The target was an Rrf2 family transcriptional regulator from Candidatus Glassbacteria.

Target sequence: MLSQTGQYALRAMGRLAAWSEDGKYHLARSISRELGIPQQYLSKVLHALARKGLLDSQRGRQGGFRLSRPAGEISLHEVLDPLEDLSRFEECLLGGIVCSDSRSCVIHDKWGELREKYVSFLKNTKLNQLVISR

Starting minibinder sequence: GEEDEEILELFAFLARFAREEGNRRLARFFSSLARRVSRNRSLARRLLLEVFRNPDEIFGEEDRDMRYVFEDFYYDLADQ

Co-folded model of the target and the binder:
């Protein structure tokens, strides 16, 4: 369901949420080591999230990333929206099907219902609800 | 050594990143650096430093994320 990018983003954001009480910036390498995510790929994802205002970023030797807002205020939808094409679920599941004015597709309607539940789950779930422990 | 391999991987990653963005100039640039390090690991540090010292000549404003990925690597390496 989620792309690798989306999965990495949620894991990284959840770890940053767990670390957020000290207010410190955390290097992409530190997050990479903790989670086993390739560092260059993680760095790319984290900068994309910072560009959307979800992270504060600081360059240089004392730099890194931290949440821009409390973890309880950031939804999974906010994290995934800049990284996933969530609108792709608006297409018919079978692809290439044209829903004309005079036709309806039962699969299209059921797919729409599933998509709405999925999106609602993402919007109602906050980062502080992620448990990333081991 | 291990550092040289990490630098090679960075250049290969940036080449792929540039291809995904449609930036053929940067894709060829970083592919060339990766090939040179692949053939001669002793070049790795020197080539890394050349990119670091010339960011405005290499990265345009639209390449900000690639520049930041490079800089993250560079500063992480310097802390070791």
């Amino acid at each position: 369901m989620l792309s690798q990018t989306g999965q990495y983003a949620l894991r990284a954001m959840g770890r940053l949420a767990a670390w957020s009480e000290d207010g410190k910036y955390h290097l992409a390498r530190s997050i990479s080591r903790e989670l086993g995510i390739p560092q260059q790929y993680l760095s790319k994802v984290l900068h994309a999230l910072a560009r959307k205002g979800l992270l504060d970023s600081q360059r240089g030797r004392q730099g890194g990333f931290r949440l821009s807002r409390p973890a309880g205020e950031i939804s999974l939808h906010e994290v995934l929206d800049p990284l996933e094409d969530l609108s792709r679920f608006e297409e018919c599941l079978l692809g290439g099907i044209v829903c004309s004015d005079s036709r309806s597709c039962v699969i299209h309607d059921k797919w729409g219902e599933l998509r709405e539940k999925y999106v609602s789950f993402l919007k109602n779930t906050k980062l502080n609800q992620l448990v990333i422990s081991r | 050594g291990e550092e040289d391999e990490e630098i090679l991987e960075l250049f290969a990653f940036l080449a792929r990143f540039a291809r995904e963005e449609g930036n053929r100039r940067l894709a060829r640039f970083f592919s060339s650096l990766a090939r040179r390090v692949s053939r001669n690991r002793s070049l790795a540090r020197r080539l890394l430093l050349e990119v670091f010292r010339n960011p405005d000549e290499i990265f345009g404003e639209e390449d900000r994320d690639m520049r930041y990925v490079f800089e993250d690597f560079y500063y992480d390496l310097a802390d070791q």

All structures and effects on binding described here were predicted by computation, and none should be taken as an experimental result.

## Trial 1: E71Y

The starting design served as the first parent sequence, the best design so far, against which a change was judged. E71Y replaced a glutamate in binder helix 4 that formed a salt bridge with target R59. The change was predicted to impair binding and was discarded. The variant could not be placed reliably on the target, plausibly because a neutral tyrosine could not supply the charge that had paired with the arginine.

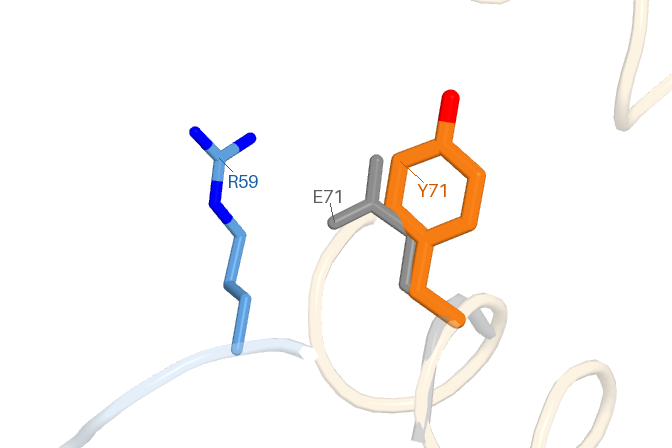
E71Y beside target R59, with the old side chain in gray, the new one in orange and target residues in blue. Dashes in these pictures mark polar contacts in a single prediction; the text counts only contacts that most of the models share.

## Trial 2: F13L

F13, in binder helix 1, rested against target Q40, Y41 and K44. Changing it to leucine was expected to reduce affinity sharply, and F13 was retained. No dependable binding arrangement emerged. Leucine is hydrophobic too, but it probably lacked the broad, flat face needed to cover this patch.

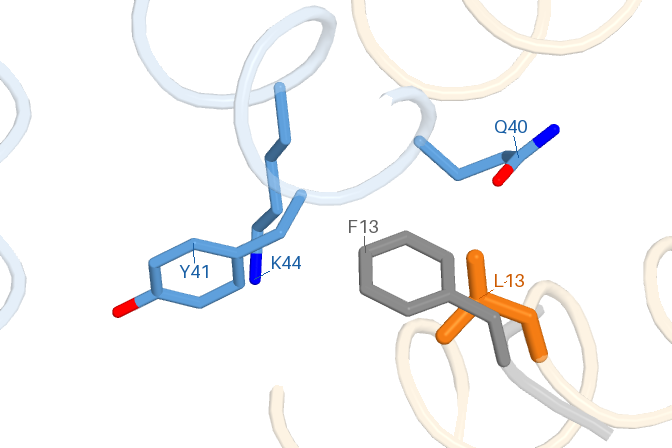
F13L with target Q40, Y41 and K44.

## Trial 3: E20V

Further along binder helix 1, E20V altered a residue that made a salt bridge with target K44. Binding was predicted to be impaired, so the glutamate stayed. The variant's position on the target was uncertain. A likely cause was the loss of the lysine's charged partner, although valine's modest tendency to form helices may have contributed.

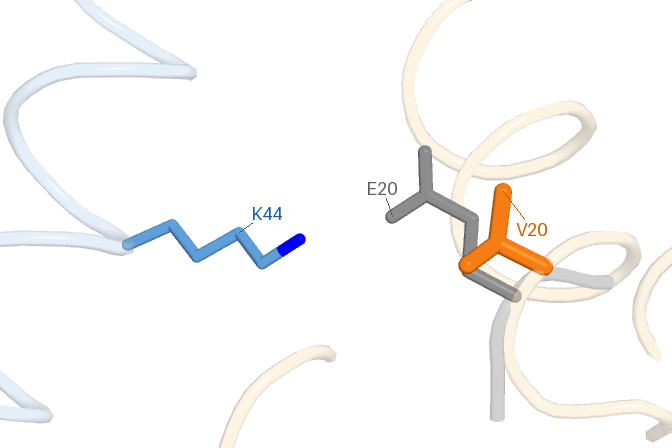
E20V with target K44.

## Trial 4: F17W

F17W changed the aromatic residue in binder helix 1 that lay against target K44. It was predicted to improve binding, and the variant became the parent sequence. W17 kept the same partner. Lysine carries its charge at the end of a long hydrocarbon chain, and the larger indole ring may have covered that chain more fully.

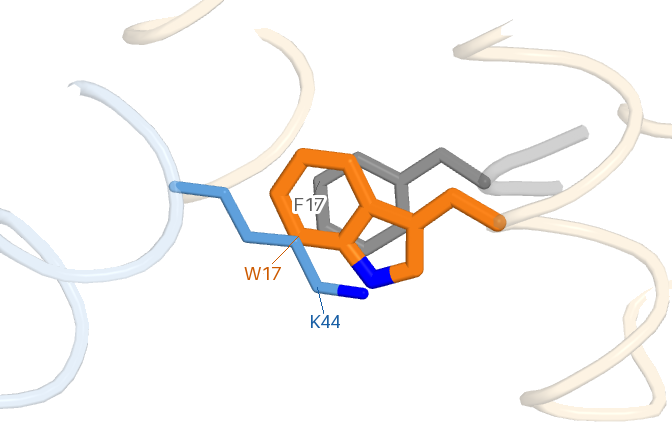
F17W with target K44.

## Trial 5: D65S

D65, in binder helix 4, formed a salt bridge with target R51. With serine in its place, affinity was expected to be reduced, and the change was dropped. S65 still reached the arginine through a hydrogen bond, which suggested that a neutral polar contact was an inadequate substitute for a charge pair.

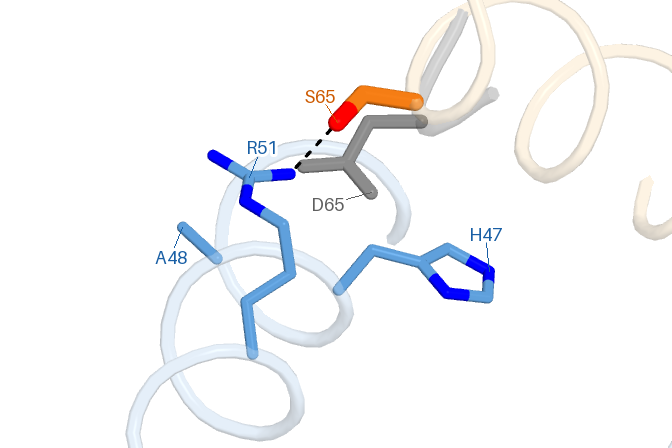
D65S with target H47, A48 and R51.

## Trial 6: R64P

The neighbouring binder residue, R64, had no persistent contact with the target. R64P left predicted binding essentially unchanged and was not adopted. The proline only grazed target R51. Proline usually disrupts helices, but it was perhaps tolerated here because the position lay near the start of helix 4.

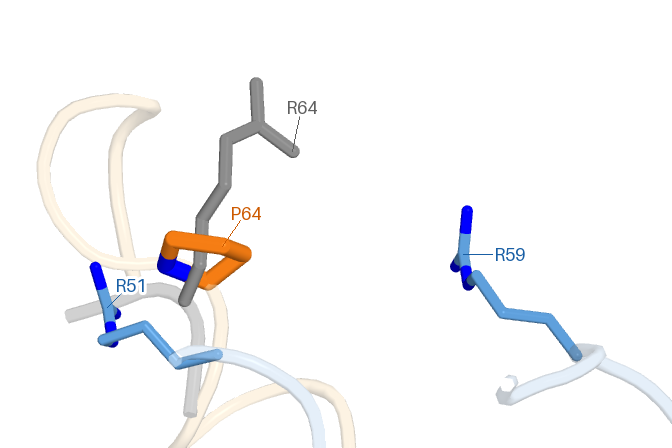
R64P with target R51 and R59.

## Trial 7: R64K

R64K exchanged the same arginine, which lacked a regular partner on the target, for another basic residue. Expected affinity stayed about level, and the parent sequence stood. The lysine found no lasting contact either, so the change apparently neither added nor removed anything of importance.

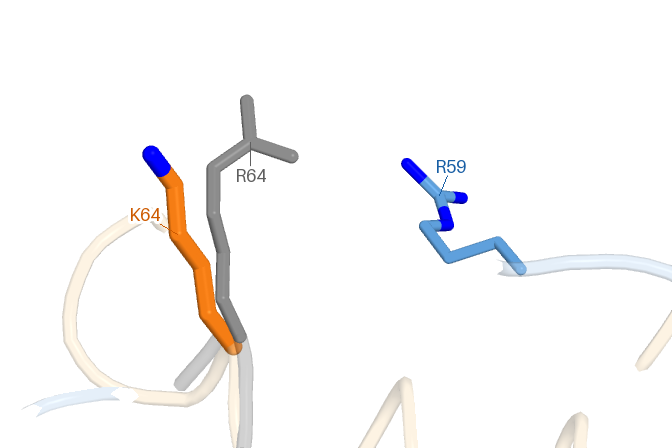
R64K with target R59.

## Trial 8: V69E

V69, in binder helix 4, sat against target Q40, S43 and K44. Its replacement by glutamate was predicted to impair binding severely and was rejected. The complex could not be modelled with confidence. Although a lysine was nearby, a longer, charged side chain was probably hard to accommodate in a closely packed site.

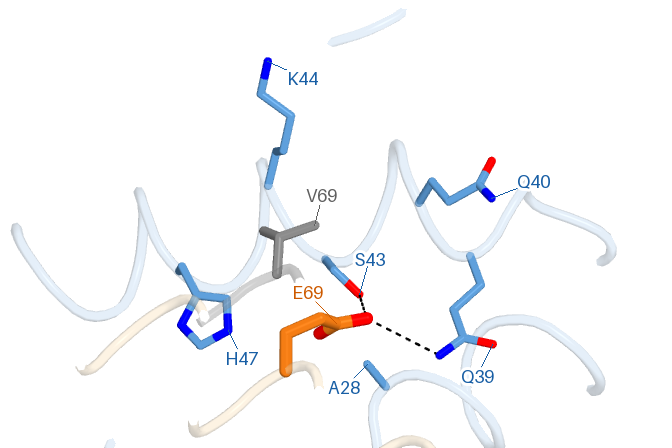
V69E with target A28, Q39, Q40, S43, K44 and H47.

## Trial 9: V69I

V69I added a single methylene group to the binder valine that touched target Q40, S43 and K44. A large reduction in affinity was expected, and valine was kept. Again there was no reliable placement. Since isoleucine preserved both hydrophobicity and branching, the two results at this position pointed to limited space as the shared problem.

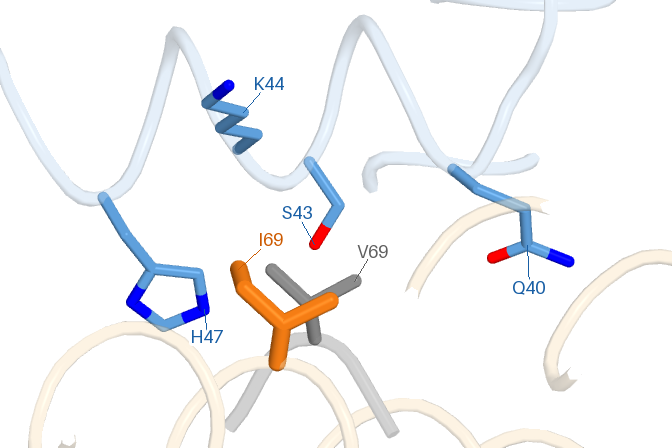
V69I with target Q40, S43, K44 and H47.

## Trial 10: Y75I

Y75, in binder helix 4, lay across G60 and R61 in a target loop. Y75I was predicted to impair binding and was set aside. The isoleucine made only marginal contact with either residue. Glycine leaves the backbone exposed, and a flat ring probably reached and covered that surface better than a shorter, branched side chain.

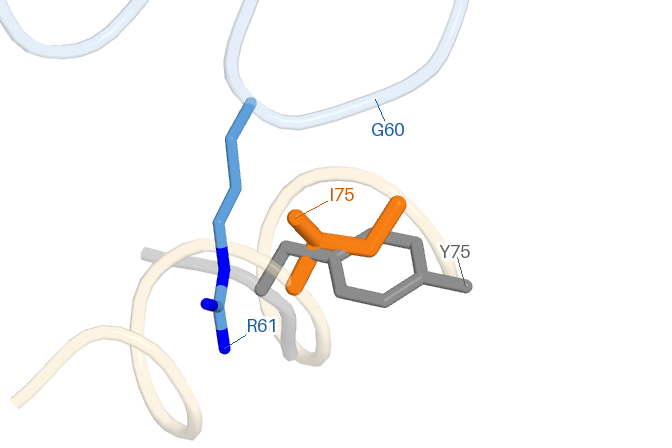
Y75I with target G60 and R61.

## Trial 11: A78E

Near the end of binder helix 4, A78 only brushed target R61. Glutamate at this position was expected to enhance affinity, and A78E joined F17W in the parent sequence. E78 also touched R61 only lightly, so direct contacts did not explain the gain. Longer-range attraction between the acid and the arginine was one possibility.

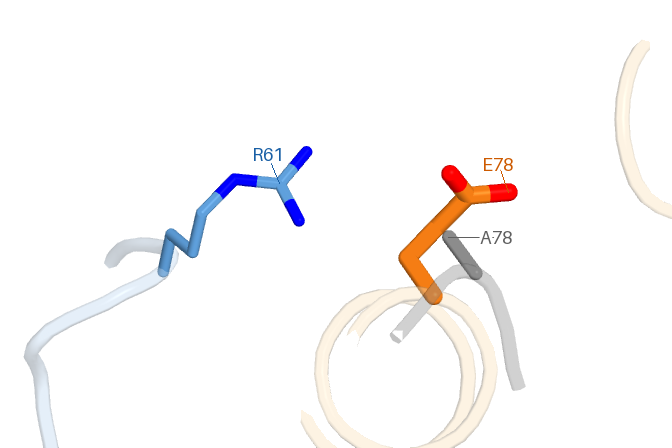
A78E with target R61.

## Trial 12: L10F

L10F changed a residue in binder helix 1 that had slight contact with target Q40. Binding was predicted to improve, and the change was carried forward. F10 settled against Q40, while binder V69 lost its contact with that glutamine and binder D79 gained a salt bridge with target R29. The ring probably filled space that leucine had left open, although the accompanying adjustments may also have helped.

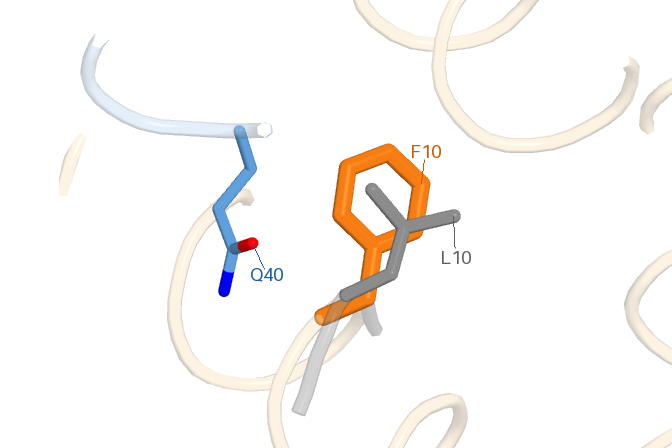
L10F with target Q40.

## Trial 13: R41P

R41, in binder helix 3, made no sustained contact with the target. Proline there had no appreciable effect on predicted binding, and the parent sequence was retained. P41 likewise stayed clear of the target, and that separation probably accounted for the tolerance.

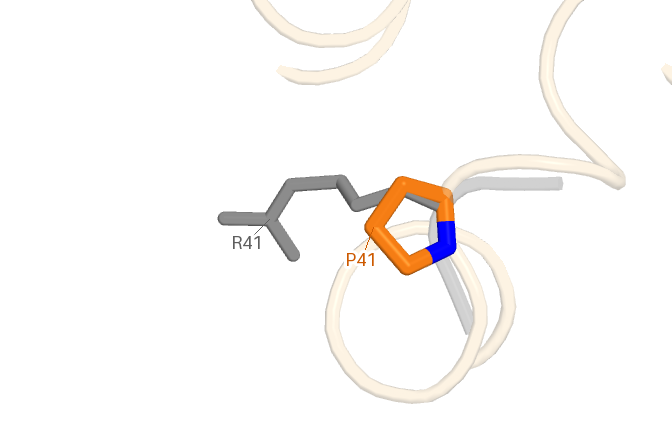
R41P, with no target residue close enough to be drawn.

## Trial 14: L8R

L8R introduced a charge into binder helix 1, replacing a leucine that did not regularly touch the target. Affinity was expected to remain much the same, and the change was not kept. R8 gained no stable partner, presumably because this position faced away from the binding surface.

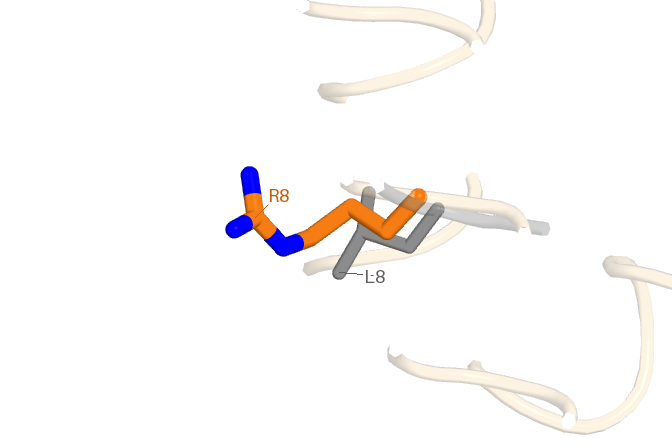
L8R, with no target residue within drawing range.

## Trial 15: D76A

D76, in binder helix 4, contacted target R29 and Q39 and formed a salt bridge with the arginine. D76A made little difference to predicted binding and was not taken up. The alanine still touched R29, but the salt bridge and the Q39 contact were gone. Binder D79, which also paired with R29, may have made the aspartate dispensable. Binder R64 also ceased to lie near the like charge of target R51, possibly offsetting some of the loss.

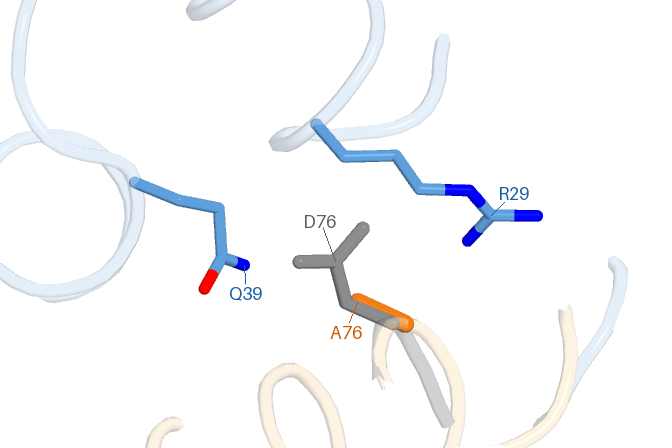
D76A with target R29 and Q39.

## Trial 16: D65E

D65E lengthened the binder acid that rested against target R51 and formed a salt bridge with it. Expected affinity was about the same, so aspartate remained. E65 preserved both interactions, and binder R64 again lost its proximity to R51. Together with D65S, this suggested that negative charge mattered more here than exact length.

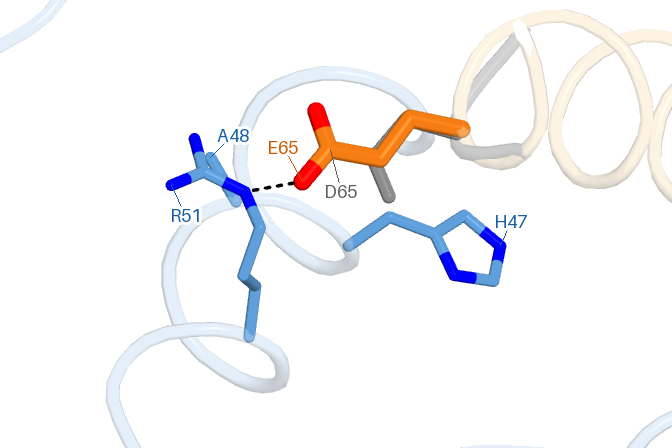
D65E with target H47, A48 and R51.

## Trial 17: Y68Q

Y68, in binder helix 4, lay against target H47 and R59. Glutamine in its place was predicted to impair binding greatly, and the tyrosine was kept. Q68 touched H47 and hydrogen-bonded to it but no longer reached R59. Elsewhere, binder D72 came to rest against target H47, and binder D76 gained a hydrogen bond to target Q39. These additions apparently could not replace a broad ring spanning the histidine and the arginine.

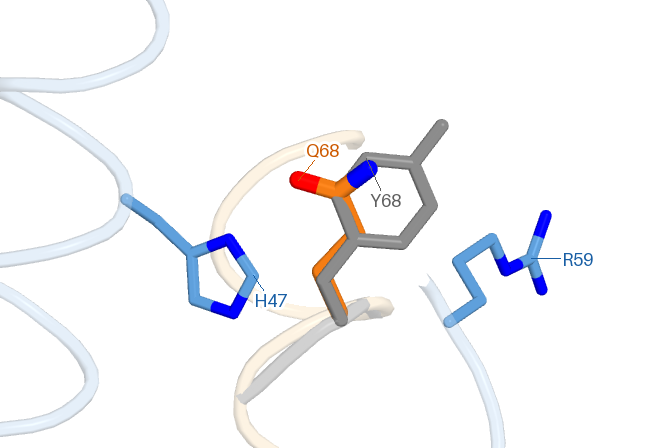
Y68Q with target H47 and R59.

## Trial 18: R64I

In the parent sequence at this stage, binder R64 lay close to the similarly charged target R51. R64I was predicted to leave binding largely unaltered and was not retained. The isoleucine made only glancing contact with R51. Removing the charge brought no evident benefit, so any repulsion was probably weak, consistent with the tolerance of proline and lysine.

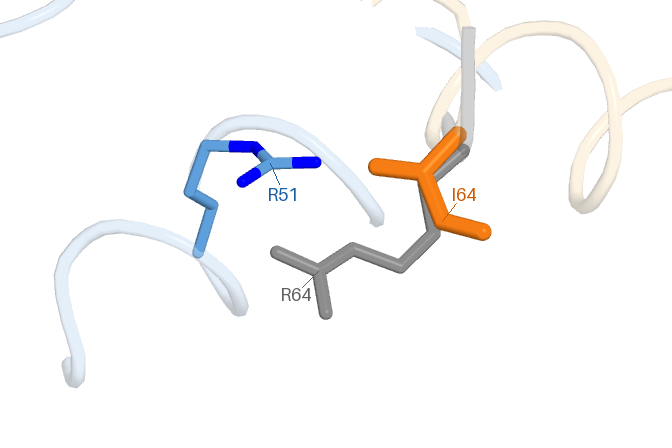
R64I with target R51.

## Trial 19: F13Q

F13Q placed a polar amide in binder helix 1, where phenylalanine had covered target Q40, Y41 and K44. Affinity was expected to be markedly reduced, and the change was discarded. As with leucine, no trustworthy arrangement of the complex was obtained. The poor showing of both a hydrophobic and a polar replacement suggested that the ring's size and shape were what mattered.

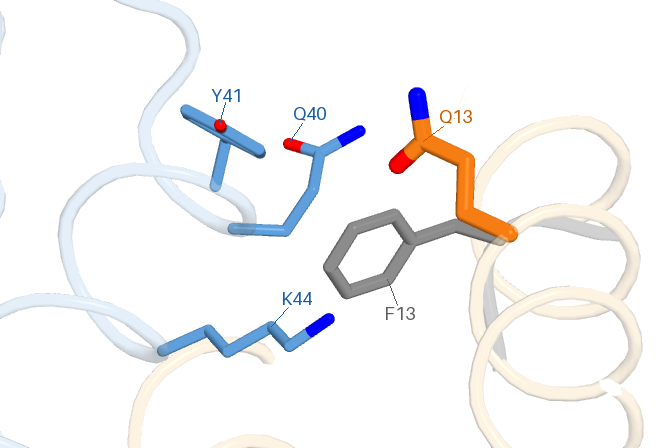
F13Q laid onto the earlier design's pose, with target Q40, Y41 and K44.

## The final design and the target's preferences

The best design was the variant from trial 12, which carried L10F, F17W and A78E. It was predicted to bind far better than the starting design, and its interface was modelled with confidence. In this final model, binder E78 formed a salt bridge with target R61.

Final sequence: GEEDEEILEFFAFLARWAREEGNRRLARFFSSLARRVSRNRSLARRLLLEVFRNPDEIFGEEDRDMRYVFEDFYYDLEDQ

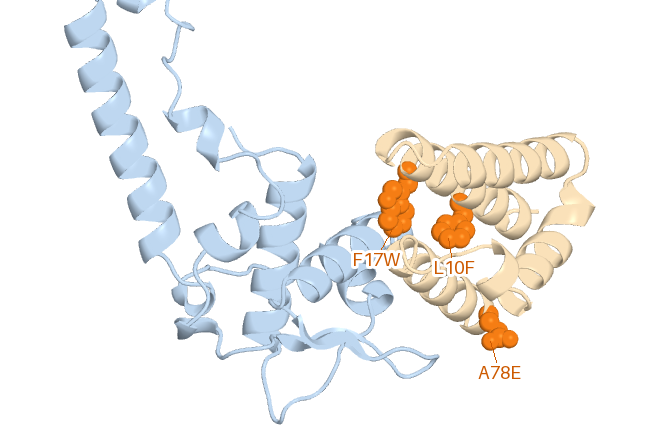
The whole final complex, with the target in pale blue, the binder in pale orange and the side chains that differ from the start as orange spheres.

The predictions favored aromatic side chains along binder helix 1, facing the target helix that bears Q40, Y41 and K44: phenylalanine at positions 10 and 13 and tryptophan at 17. In binder helix 4, they favored a compact valine at 69 against target S43 and K44, tyrosine at 68 across target H47 and R59, and tyrosine at 75 over target G60 and R61.

Around this core, the predictions favored acids opposite the target's basic residues: binder E20 for K44, aspartate or glutamate at 65 for R51, E71 for R59 and E78 for R61. Binder D72, which hydrogen-bonded to target S43 and H47, and D79, which paired with target R29 and R61, were never varied, so their importance remained untested. The charge of binder D76 appeared dispensable, and binder positions 8, 41 and 64 tolerated the changes tried.

The changes to avoid, on these predictions, were above all removing the ring at binder position 13 or 68 and enlarging the side chain at 69. Losing the ring at 75 or the negative charge at 20, 65 or 71 carried a smaller but clear predicted cost.